The target is a DUF4913 domain-containing protein from Actinomycetes.

Target sequence: MDRADEPMDSLAPTAEEYDAVQAAIAMVAPLRADGHRVTLNALLDRWKDLADEVEEGYSWCAPELSNDIWCRDILASIWPIIPARVQEIGQLELHSIDERYRRATILWPGHAEGEARWWIWRVPRLLEVDPSEQRGKDWPLGWEMMPFPRPDSVKVISRG

Starting minibinder: GSVTVKFIVRNSEGVEEEITQTVTEDEEDIQKKAEELLEKIKEILGLDDDEEAEALLVLLIKMLSRALDDEFAQQIQISKA

This is the structural model for those sequences.
Amino acid sequence: MDRADEPMDSLAPTAEEYDAVQAAIAMVAPLRADGHRVTLNALLDRWKDLADEVEEGYSWCAPELSNDIWCRDILASIWPIIPARVQEIGQLELHSIDERYRRATILWPGHAEGEARWWIWRVPRLLEVDPSEQRGKDWPLGWEMMPFPRPDSVKVISRG
Amino acid sequence: GSVTVKFIVRNSEGVEEEITQTVTEDEEDIQKKAEELLEKIKEILGLDDDEEAEALLVLLIKMLSRALDDEFAQQIQISKA
Repeated sequence: MDRADEPMDSLAPTAEEYDAVQAAIAMVAPLRADGHRVTLNALLDRWKDLADEVEEGYSWCAPELSNDIWCRDILASIWPIIPARVQEIGQLELHSIDERYRRATILWPGHAEGEARWWIWRVPRLLEVDPSEQRGKDWPLGWEMMPFPRPDSVKVISRG
Repeated sequence: GSVTVKFIVRNSEGVEEEITQTVTEDEEDIQKKAEELLEKIKEILGLDDDEEAEALLVLLIKMLSRALDDEFAQQIQISKA
């Protein structure tokens, strides 16, 4: 049980459940660069890693964020069609990461908390940039395409 | 290693165009591919401001460099506000 160190009450998905999850992912996700398909654990790990990054200060640009949230789109697409027991095992972790991401981001003006793809309408509260990328009260370099002025609640810090 | 990245470029009229770029870890290759991307994006978005184009080139180099560290092909969206 190669993934048994996660606290999922000592039960792992069966081979049949695992195969069903991989089939669901195959319908919506691209192959990895090495030709292998991403796993559910890899998707959750990427979502967790993004939440970690946003909490500490998101260091990439706005187009990069549009790409980084793809893992959450895939998770949303497969969740209703994977086996119910797999959903139950993973739901606490998914919810926990979602709440971290919500706390570390703010909603775009004009959007609601309850929207189906709620994660696409959020911007990090903390942006970490190189000194040359700072633009005072304006969005830093890499964020100038945002369709609203930088809110006071979005802070920009320098890496050095 | 190499990576192929899909850029979805949306102009001010909402029309999307796809550009696919393959880049290797060679810094010269990254620079060349970023410049090729820049010229296509300038045409799609109608960018004629040299300062704006130079800033975009810097971002493209960063995006391609980061994509090389990823495990699979990525899709990056670029829009003009």

Every structure and every change in binding described here is a prediction, not a measurement.

## Mutant 1: Met63 and Gln77

The binder receives leucine in place of Met63 and asparagine in place of Gln77. Met63, on its second helix, rests against the target's Cys61, Pro63 and Glu64, while Gln77, on its third strand, makes a backbone hydrogen bond to target Ser66.

The predicted interaction with the target suffers badly. No reliable bound structure emerges, so the cause is uncertain, but branched leucine may fit this surface less well than flexible methionine.

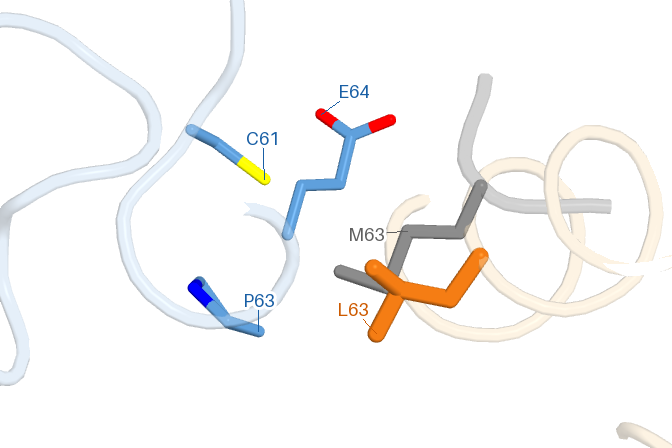
Leucine (orange) in place of Met63 (gray), with the target's Cys61, Pro63 and Glu64 in blue. The close-ups each come from a single predicted structure, whose polar contacts are dashed; the description keeps to bonds found in a majority of the models.

## Mutant 2: Lys62, Phe72 and Ile76

This mutant has tyrosine in place of Lys62, isoleucine in place of Phe72 and glutamine in place of Ile76. Lys62 forms a salt bridge with target Glu133, Phe72 lies against target Arg46, and Ile76 covers the target's Pro63 and Asn67.

Together these mutations are predicted to yield a far looser binder. Its placement is unresolved; losing a charge pair while altering two hydrophobic contacts is a plausible cause.

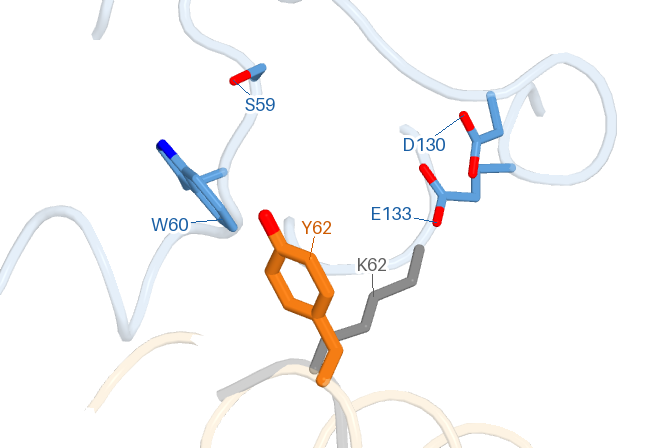
Tyrosine in place of Lys62, overlaid on the earlier pose near the target's Trp60 and Glu133.

## Mutant 3: Arg66, Glu71 and Phe72

Here leucine stands in place of Arg66, glutamine in place of Glu71 and arginine in place of Phe72. From the helix, Arg66 leans on the target's Trp60 and pairs with its Glu64 and Asp68. In the following loop, Glu71 pairs with target Arg32, and Phe72 meets target Arg46.

The combination is expected to weaken the complex greatly. No convincing arrangement is found, but neutral side chains cannot keep those salt bridges, and the new arginine may repel target Arg46.

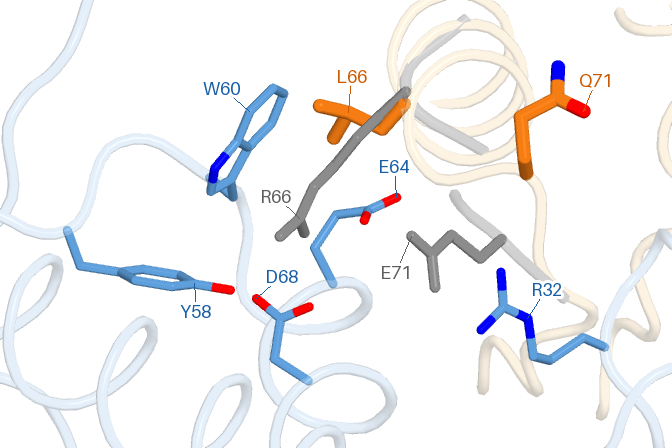
Leucine in place of Arg66 and glutamine in place of Glu71, overlaid on the earlier pose by the target's Arg32, Glu64 and Asp68.

## Mutant 4: Asp70, Glu71 and Phe72

The binder's loop takes asparagine in place of Asp70, glycine in place of Glu71 and histidine in place of Phe72. The two acids pair with the target's Arg46 and Arg32, respectively, and Phe72 also touches that Arg46.

With these mutations, the complex should form much less readily. The new contacts are unknown, though a loop stripped of two negative charges probably suits the target's arginines poorly.

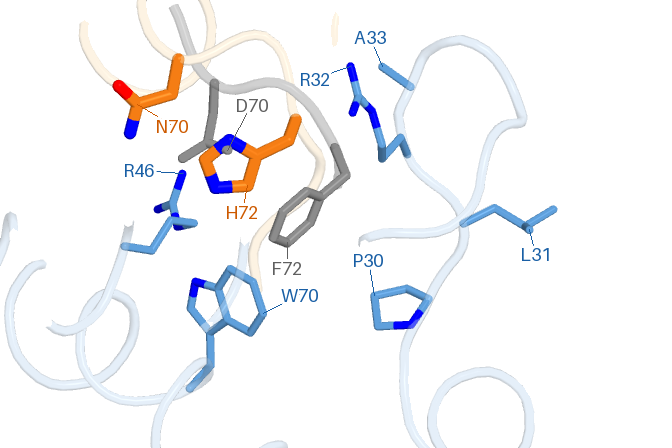
Histidine in place of Phe72 and asparagine in place of Asp70, overlaid on the earlier pose near the target's Arg32, Arg46 and Trp70.

## Mutant 5: Lys62 and Arg66

The helix now carries arginine in place of Lys62 and histidine in place of Arg66. Lys62 pairs with target Glu133, and Arg66 with the target's Glu64 and Asp68.

In silico, this should lower affinity. The mutant cannot be placed reliably. Histidine is short and mostly uncharged, so it is unlikely to bridge two acids as arginine does.

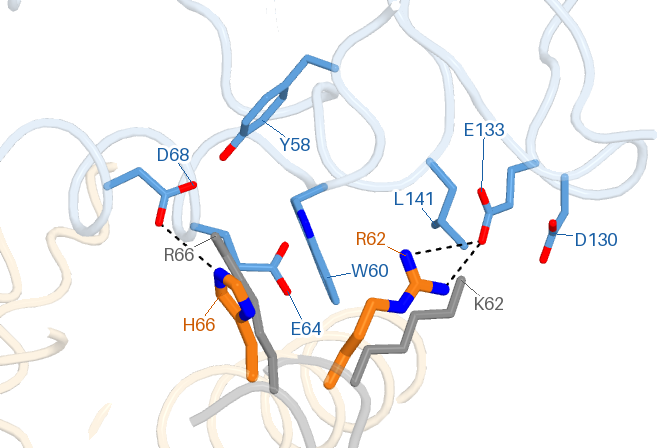
Histidine in place of Arg66 and arginine in place of Lys62, with the target's Trp60, Glu64, Asp68 and Glu133.

## Mutant 6: Met63, Arg66 and Glu71

Next come phenylalanine in place of Met63, lysine in place of Arg66 and proline in place of Glu71. Met63 sits by target Pro63, Arg66 bridges the target's Glu64 and Asp68, and Glu71 pairs with target Arg32.

The modelled interaction is greatly weakened, with no clear binding geometry. Keeping a positive charge at binder position 66 is not enough here, although the bulky ring or the stiffened loop could equally be responsible.

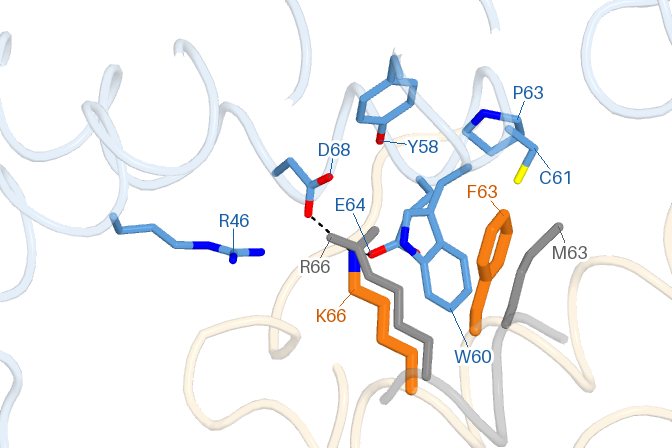
Lysine in place of Arg66 and phenylalanine in place of Met63, with the target's Trp60, Pro63, Glu64 and Asp68.

## Mutant 7: Lys62, Ala73 and Gln74

This mutant has arginine in place of Lys62, proline in place of Ala73 and histidine in place of Gln74. Lys62 pairs with target Glu133, Ala73 in the loop grazes target Pro30, and Gln74 on the strand hydrogen-bonds to target Asn67.

The predicted interaction benefits, and all three mutations carry forward in the best design so far. Pro73 nestles among the target's Pro30, Arg32, Val38 and Trp70, and binder Gln75 now reaches that tryptophan too. His74 keeps the hydrogen bond, while Arg62 switches to target Glu64, despite nearing the target's positive Arg159. Proline may fill a largely nonpolar patch and steady the loop, but its contribution is not isolated.

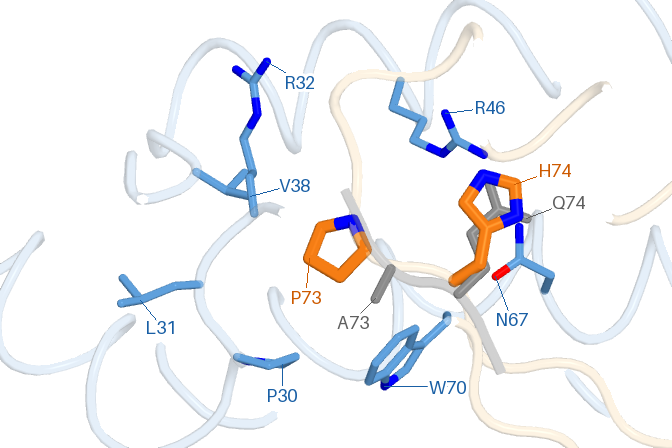
Proline in place of Ala73 and histidine in place of Gln74, with the target's Pro30, Arg32, Val38, Asn67 and Trp70.

## Mutant 8: Arg62, Arg66 and Gln75

The binder takes alanine in place of Arg62, glutamine in place of Arg66 and asparagine in place of Gln75. Both arginines pair with target Glu64, and Gln75 contacts the target's Asn67 and Trp70.

These mutations yield a much looser predicted binder than the best design so far. Its position is uncertain, but removing both positive charges likely leaves the target's acidic patch without partners.

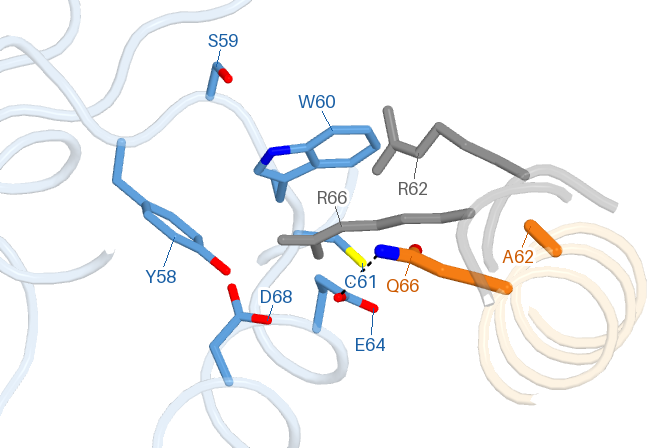
Glutamine in place of Arg66 and alanine in place of Arg62, with the target's Trp60, Glu64 and Asp68.

## Mutant 9: Arg62, Asp70 and His74

Here lysine stands in place of Arg62, glutamine in place of Asp70 and asparagine in place of His74. The old residues engage the target's Glu64, Arg46 and Asn67, respectively.

The set is expected to weaken the complex. Lys62 returns to target Glu133 and Asn74 keeps the hydrogen bond, but Gln70 only brushes target Arg46. Binder Phe72 also leaves the target's Leu43 and Cys71, and binder Pro73 leaves target Arg32, suggesting that the lost Asp70 salt bridge helps seat the whole loop.

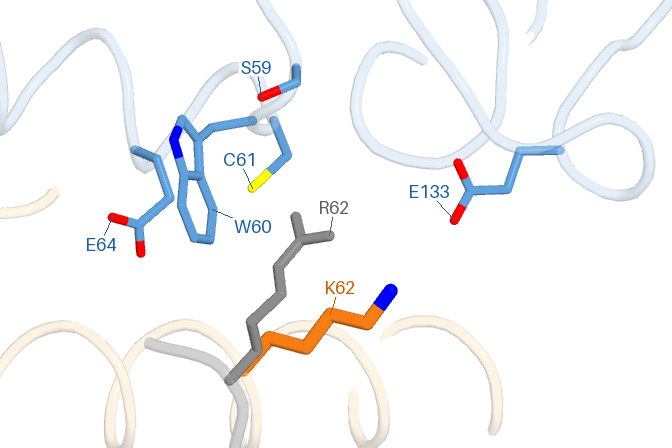
Lysine in place of Arg62, with the target's Trp60, Glu64 and Glu133.

## Mutant 10: Ser2, Arg66 and Gln75

The mutations are methionine in place of Ser2, tyrosine in place of Arg66 and isoleucine in place of Gln75. Ser2 has no lasting partner, Arg66 bridges the target's Glu64 and Asp68, and Gln75 rests on target Trp70.

If the binder takes all three, the complex should form far less readily. No dependable structure results. Tyrosine might lie against target Trp60, but it cannot supply arginine's charge.

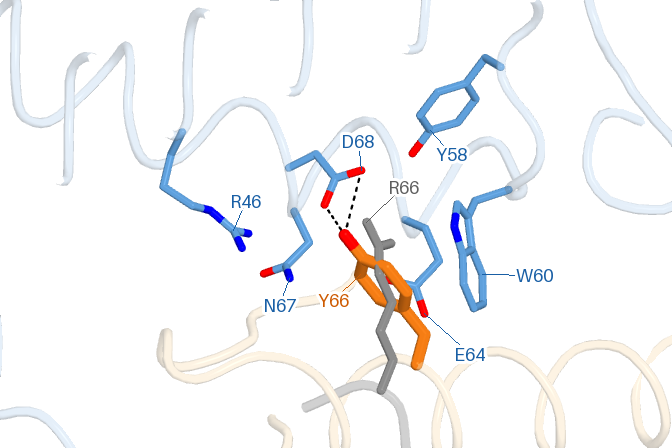
Tyrosine in place of Arg66, with the target's Trp60, Glu64 and Asp68.

## Mutant 11: Met63, His74 and Ile78

This mutant has glutamine in place of Met63, tryptophan in place of His74 and histidine in place of Ile78. Met63 and Ile78 both touch target Pro63, and His74 hydrogen-bonds to target Asn67.

Computed affinity falls sharply. Gln63 and His78 gain hydrogen bonds to the target's Glu64 and Glu144, respectively, but both leave its Pro63, and Trp74 touches target Asn67 without bonding. The binder shifts, its Arg66 loses target Glu64, and its Phe72 loses some packing. New polar contacts seem a poor exchange for nonpolar cover over the proline.

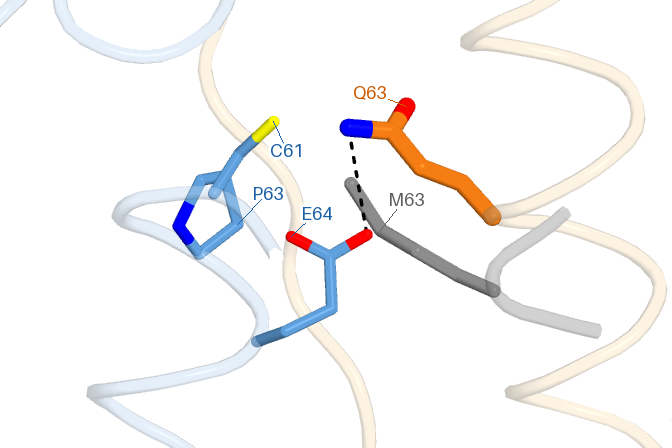
Glutamine in place of Met63, with the target's Cys61, Pro63 and Glu64.

## Mutant 12: Met63 and Ile78

Next come tryptophan in place of Met63 and methionine in place of Ile78, again replacing side chains that lie against target Pro63.

The predicted interaction is severely weakened, and no trustworthy complex emerges. Both replacements are hydrophobic, so shape probably matters too; tryptophan may simply be too large.

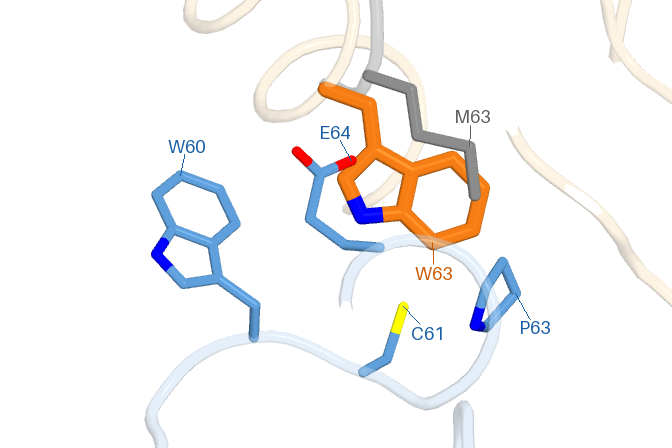
Tryptophan in place of Met63, with the target's Trp60, Cys61, Pro63 and Glu64.

## Mutant 13: Arg66 and Gln77

The binder receives glutamine in place of Arg66 and phenylalanine in place of Gln77. Arg66 holds the target's Glu64 and Asp68, while Gln77 touches target Ser66 and makes a backbone hydrogen bond to it.

The modelled interaction suffers heavily. The contacts are unresolved, but every mutant lacking Arg66 has fared poorly, which points to a need for its charge and reach, although it is never changed alone.

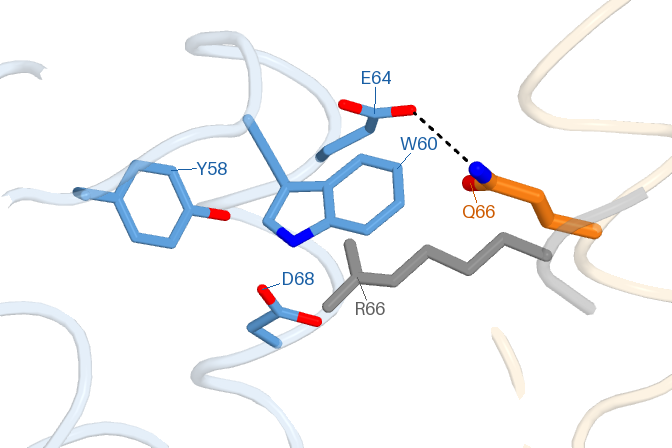
Glutamine in place of Arg66, with the target's Tyr58, Trp60, Glu64 and Asp68.

## Mutant 14: Ala55, Ser65 and Gln77

Here glutamate stands in place of Ala55, arginine in place of Ser65 and serine in place of Gln77. On the helix, Ala55 just reaches target Leu141 and Ser65 has no regular partner. Gln77 bonds to target Ser66.

These mutations yield a tighter predicted binder, which becomes the best design so far. Glu55 lies against target Leu141 and pairs with target Arg135, though the target's negative Glu144 is close. Arg65 finds no partner, and Ser77 keeps the backbone bond. The added salt bridge may outweigh the packing lost at the binder's His74 and Ala81.

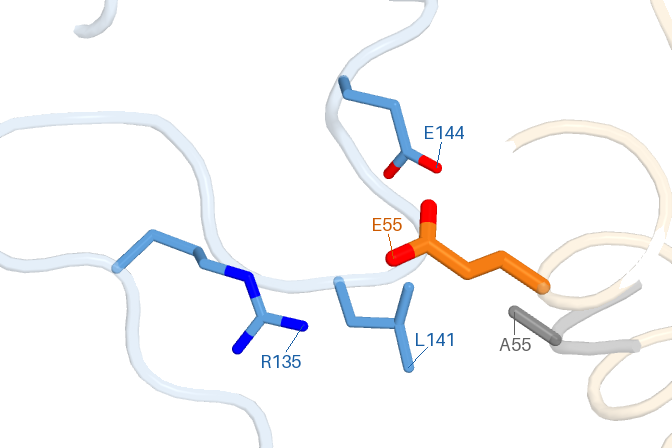
Glutamate in place of Ala55, with the target's Arg135, Leu141 and Glu144.

## Mutant 15: Asp70, Pro73 and Gln75

The mutations are glutamate in place of Asp70, tryptophan in place of Pro73 and leucine in place of Gln75. Asp70 pairs with target Arg46, Pro73 fills the patch around target Val38, and Gln75 rests on target Trp70.

They are expected to weaken the complex. Glu70 keeps the salt bridge but approaches the target's negative Asp68, and Trp73 leaves the patch for target Asn67. Leu75 loses target Trp70, which binder His74 picks up, while binder Phe72 loses the target's Leu43 and Cys71. The loop seems to fit best with compact residues at 70 and 73.

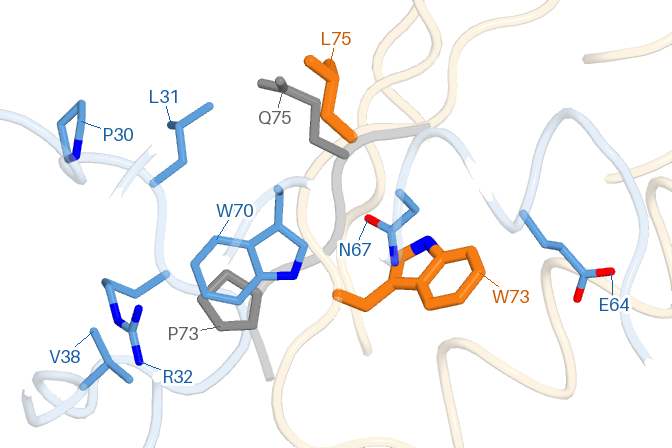
Tryptophan in place of Pro73 and leucine in place of Gln75, with the target's Pro30, Val38, Asn67 and Trp70.

## Mutant 16: Val3 and Ala81

This mutant has alanine in place of Val3, on the first strand, and proline in place of Ala81, at the C-terminus. The old residues only skim the target's Ala33 and Pro147, respectively.

With both mutations, the complex should form more readily, and both are kept. Ala3 still skims target Ala33, and Pro81 grazes the target's Glu144 and Met146. Binder His74 regains its packing against target Asn67, while binder Glu71 loses a backbone bond to target Ala33. These small changes do not clearly explain the gain.

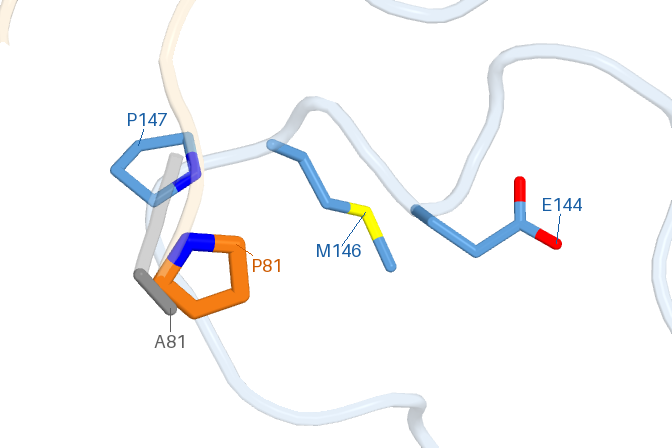
Proline in place of Ala81, with the target's Glu144, Met146 and Pro147.

## What the target wants

Mutant 16 is the best design overall, with a confidently modelled interface and far better predicted binding than the start. It carries Ala3, Glu55, Arg62, Arg65, Pro73, His74, Ser77 and Pro81.

Final sequence: GSATVKFIVRNSEGVEEEITQTVTEDEEDIQKKAEELLEKIKEILGLDDDEEAEELLVLLIRMLRRALDDEFPHQISISKP

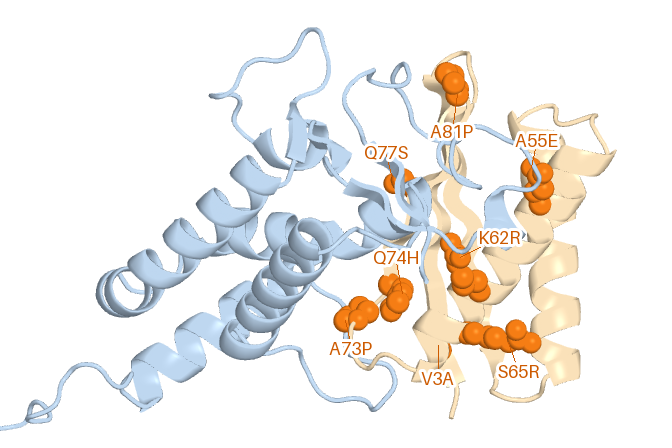
The final complex, with the target pale blue, the binder pale orange and side chains that differ from the start as orange spheres.

Because the mutations come in groups, each position's role is an inference. On the binder's helix, the predictions favor arginines at 62 and 66, which lie on the target's Trp60 and between them pair with its Glu64, Asp68 and Glu133. They also favor methionine at 63 and glutamate at 55, whose partner in the final model is target Lys137.

In the binder's loop, they favor Asp70 and Glu71 opposite the target's Arg46 and Arg32, followed by Phe72 and Pro73 against the surface around its Val38. Along the binder's strand, they favor a hydrogen-bonding side chain at 74 for target Asn67, backbone bonds at 75 and 77, and isoleucines at 76 and 78 over target Pro63.

The changes to avoid, by these predictions, are neutralizing the binder's Arg66 or loop acids, replacing its Phe72, enlarging its Pro73, and setting polar or oversized side chains against the target's Pro63.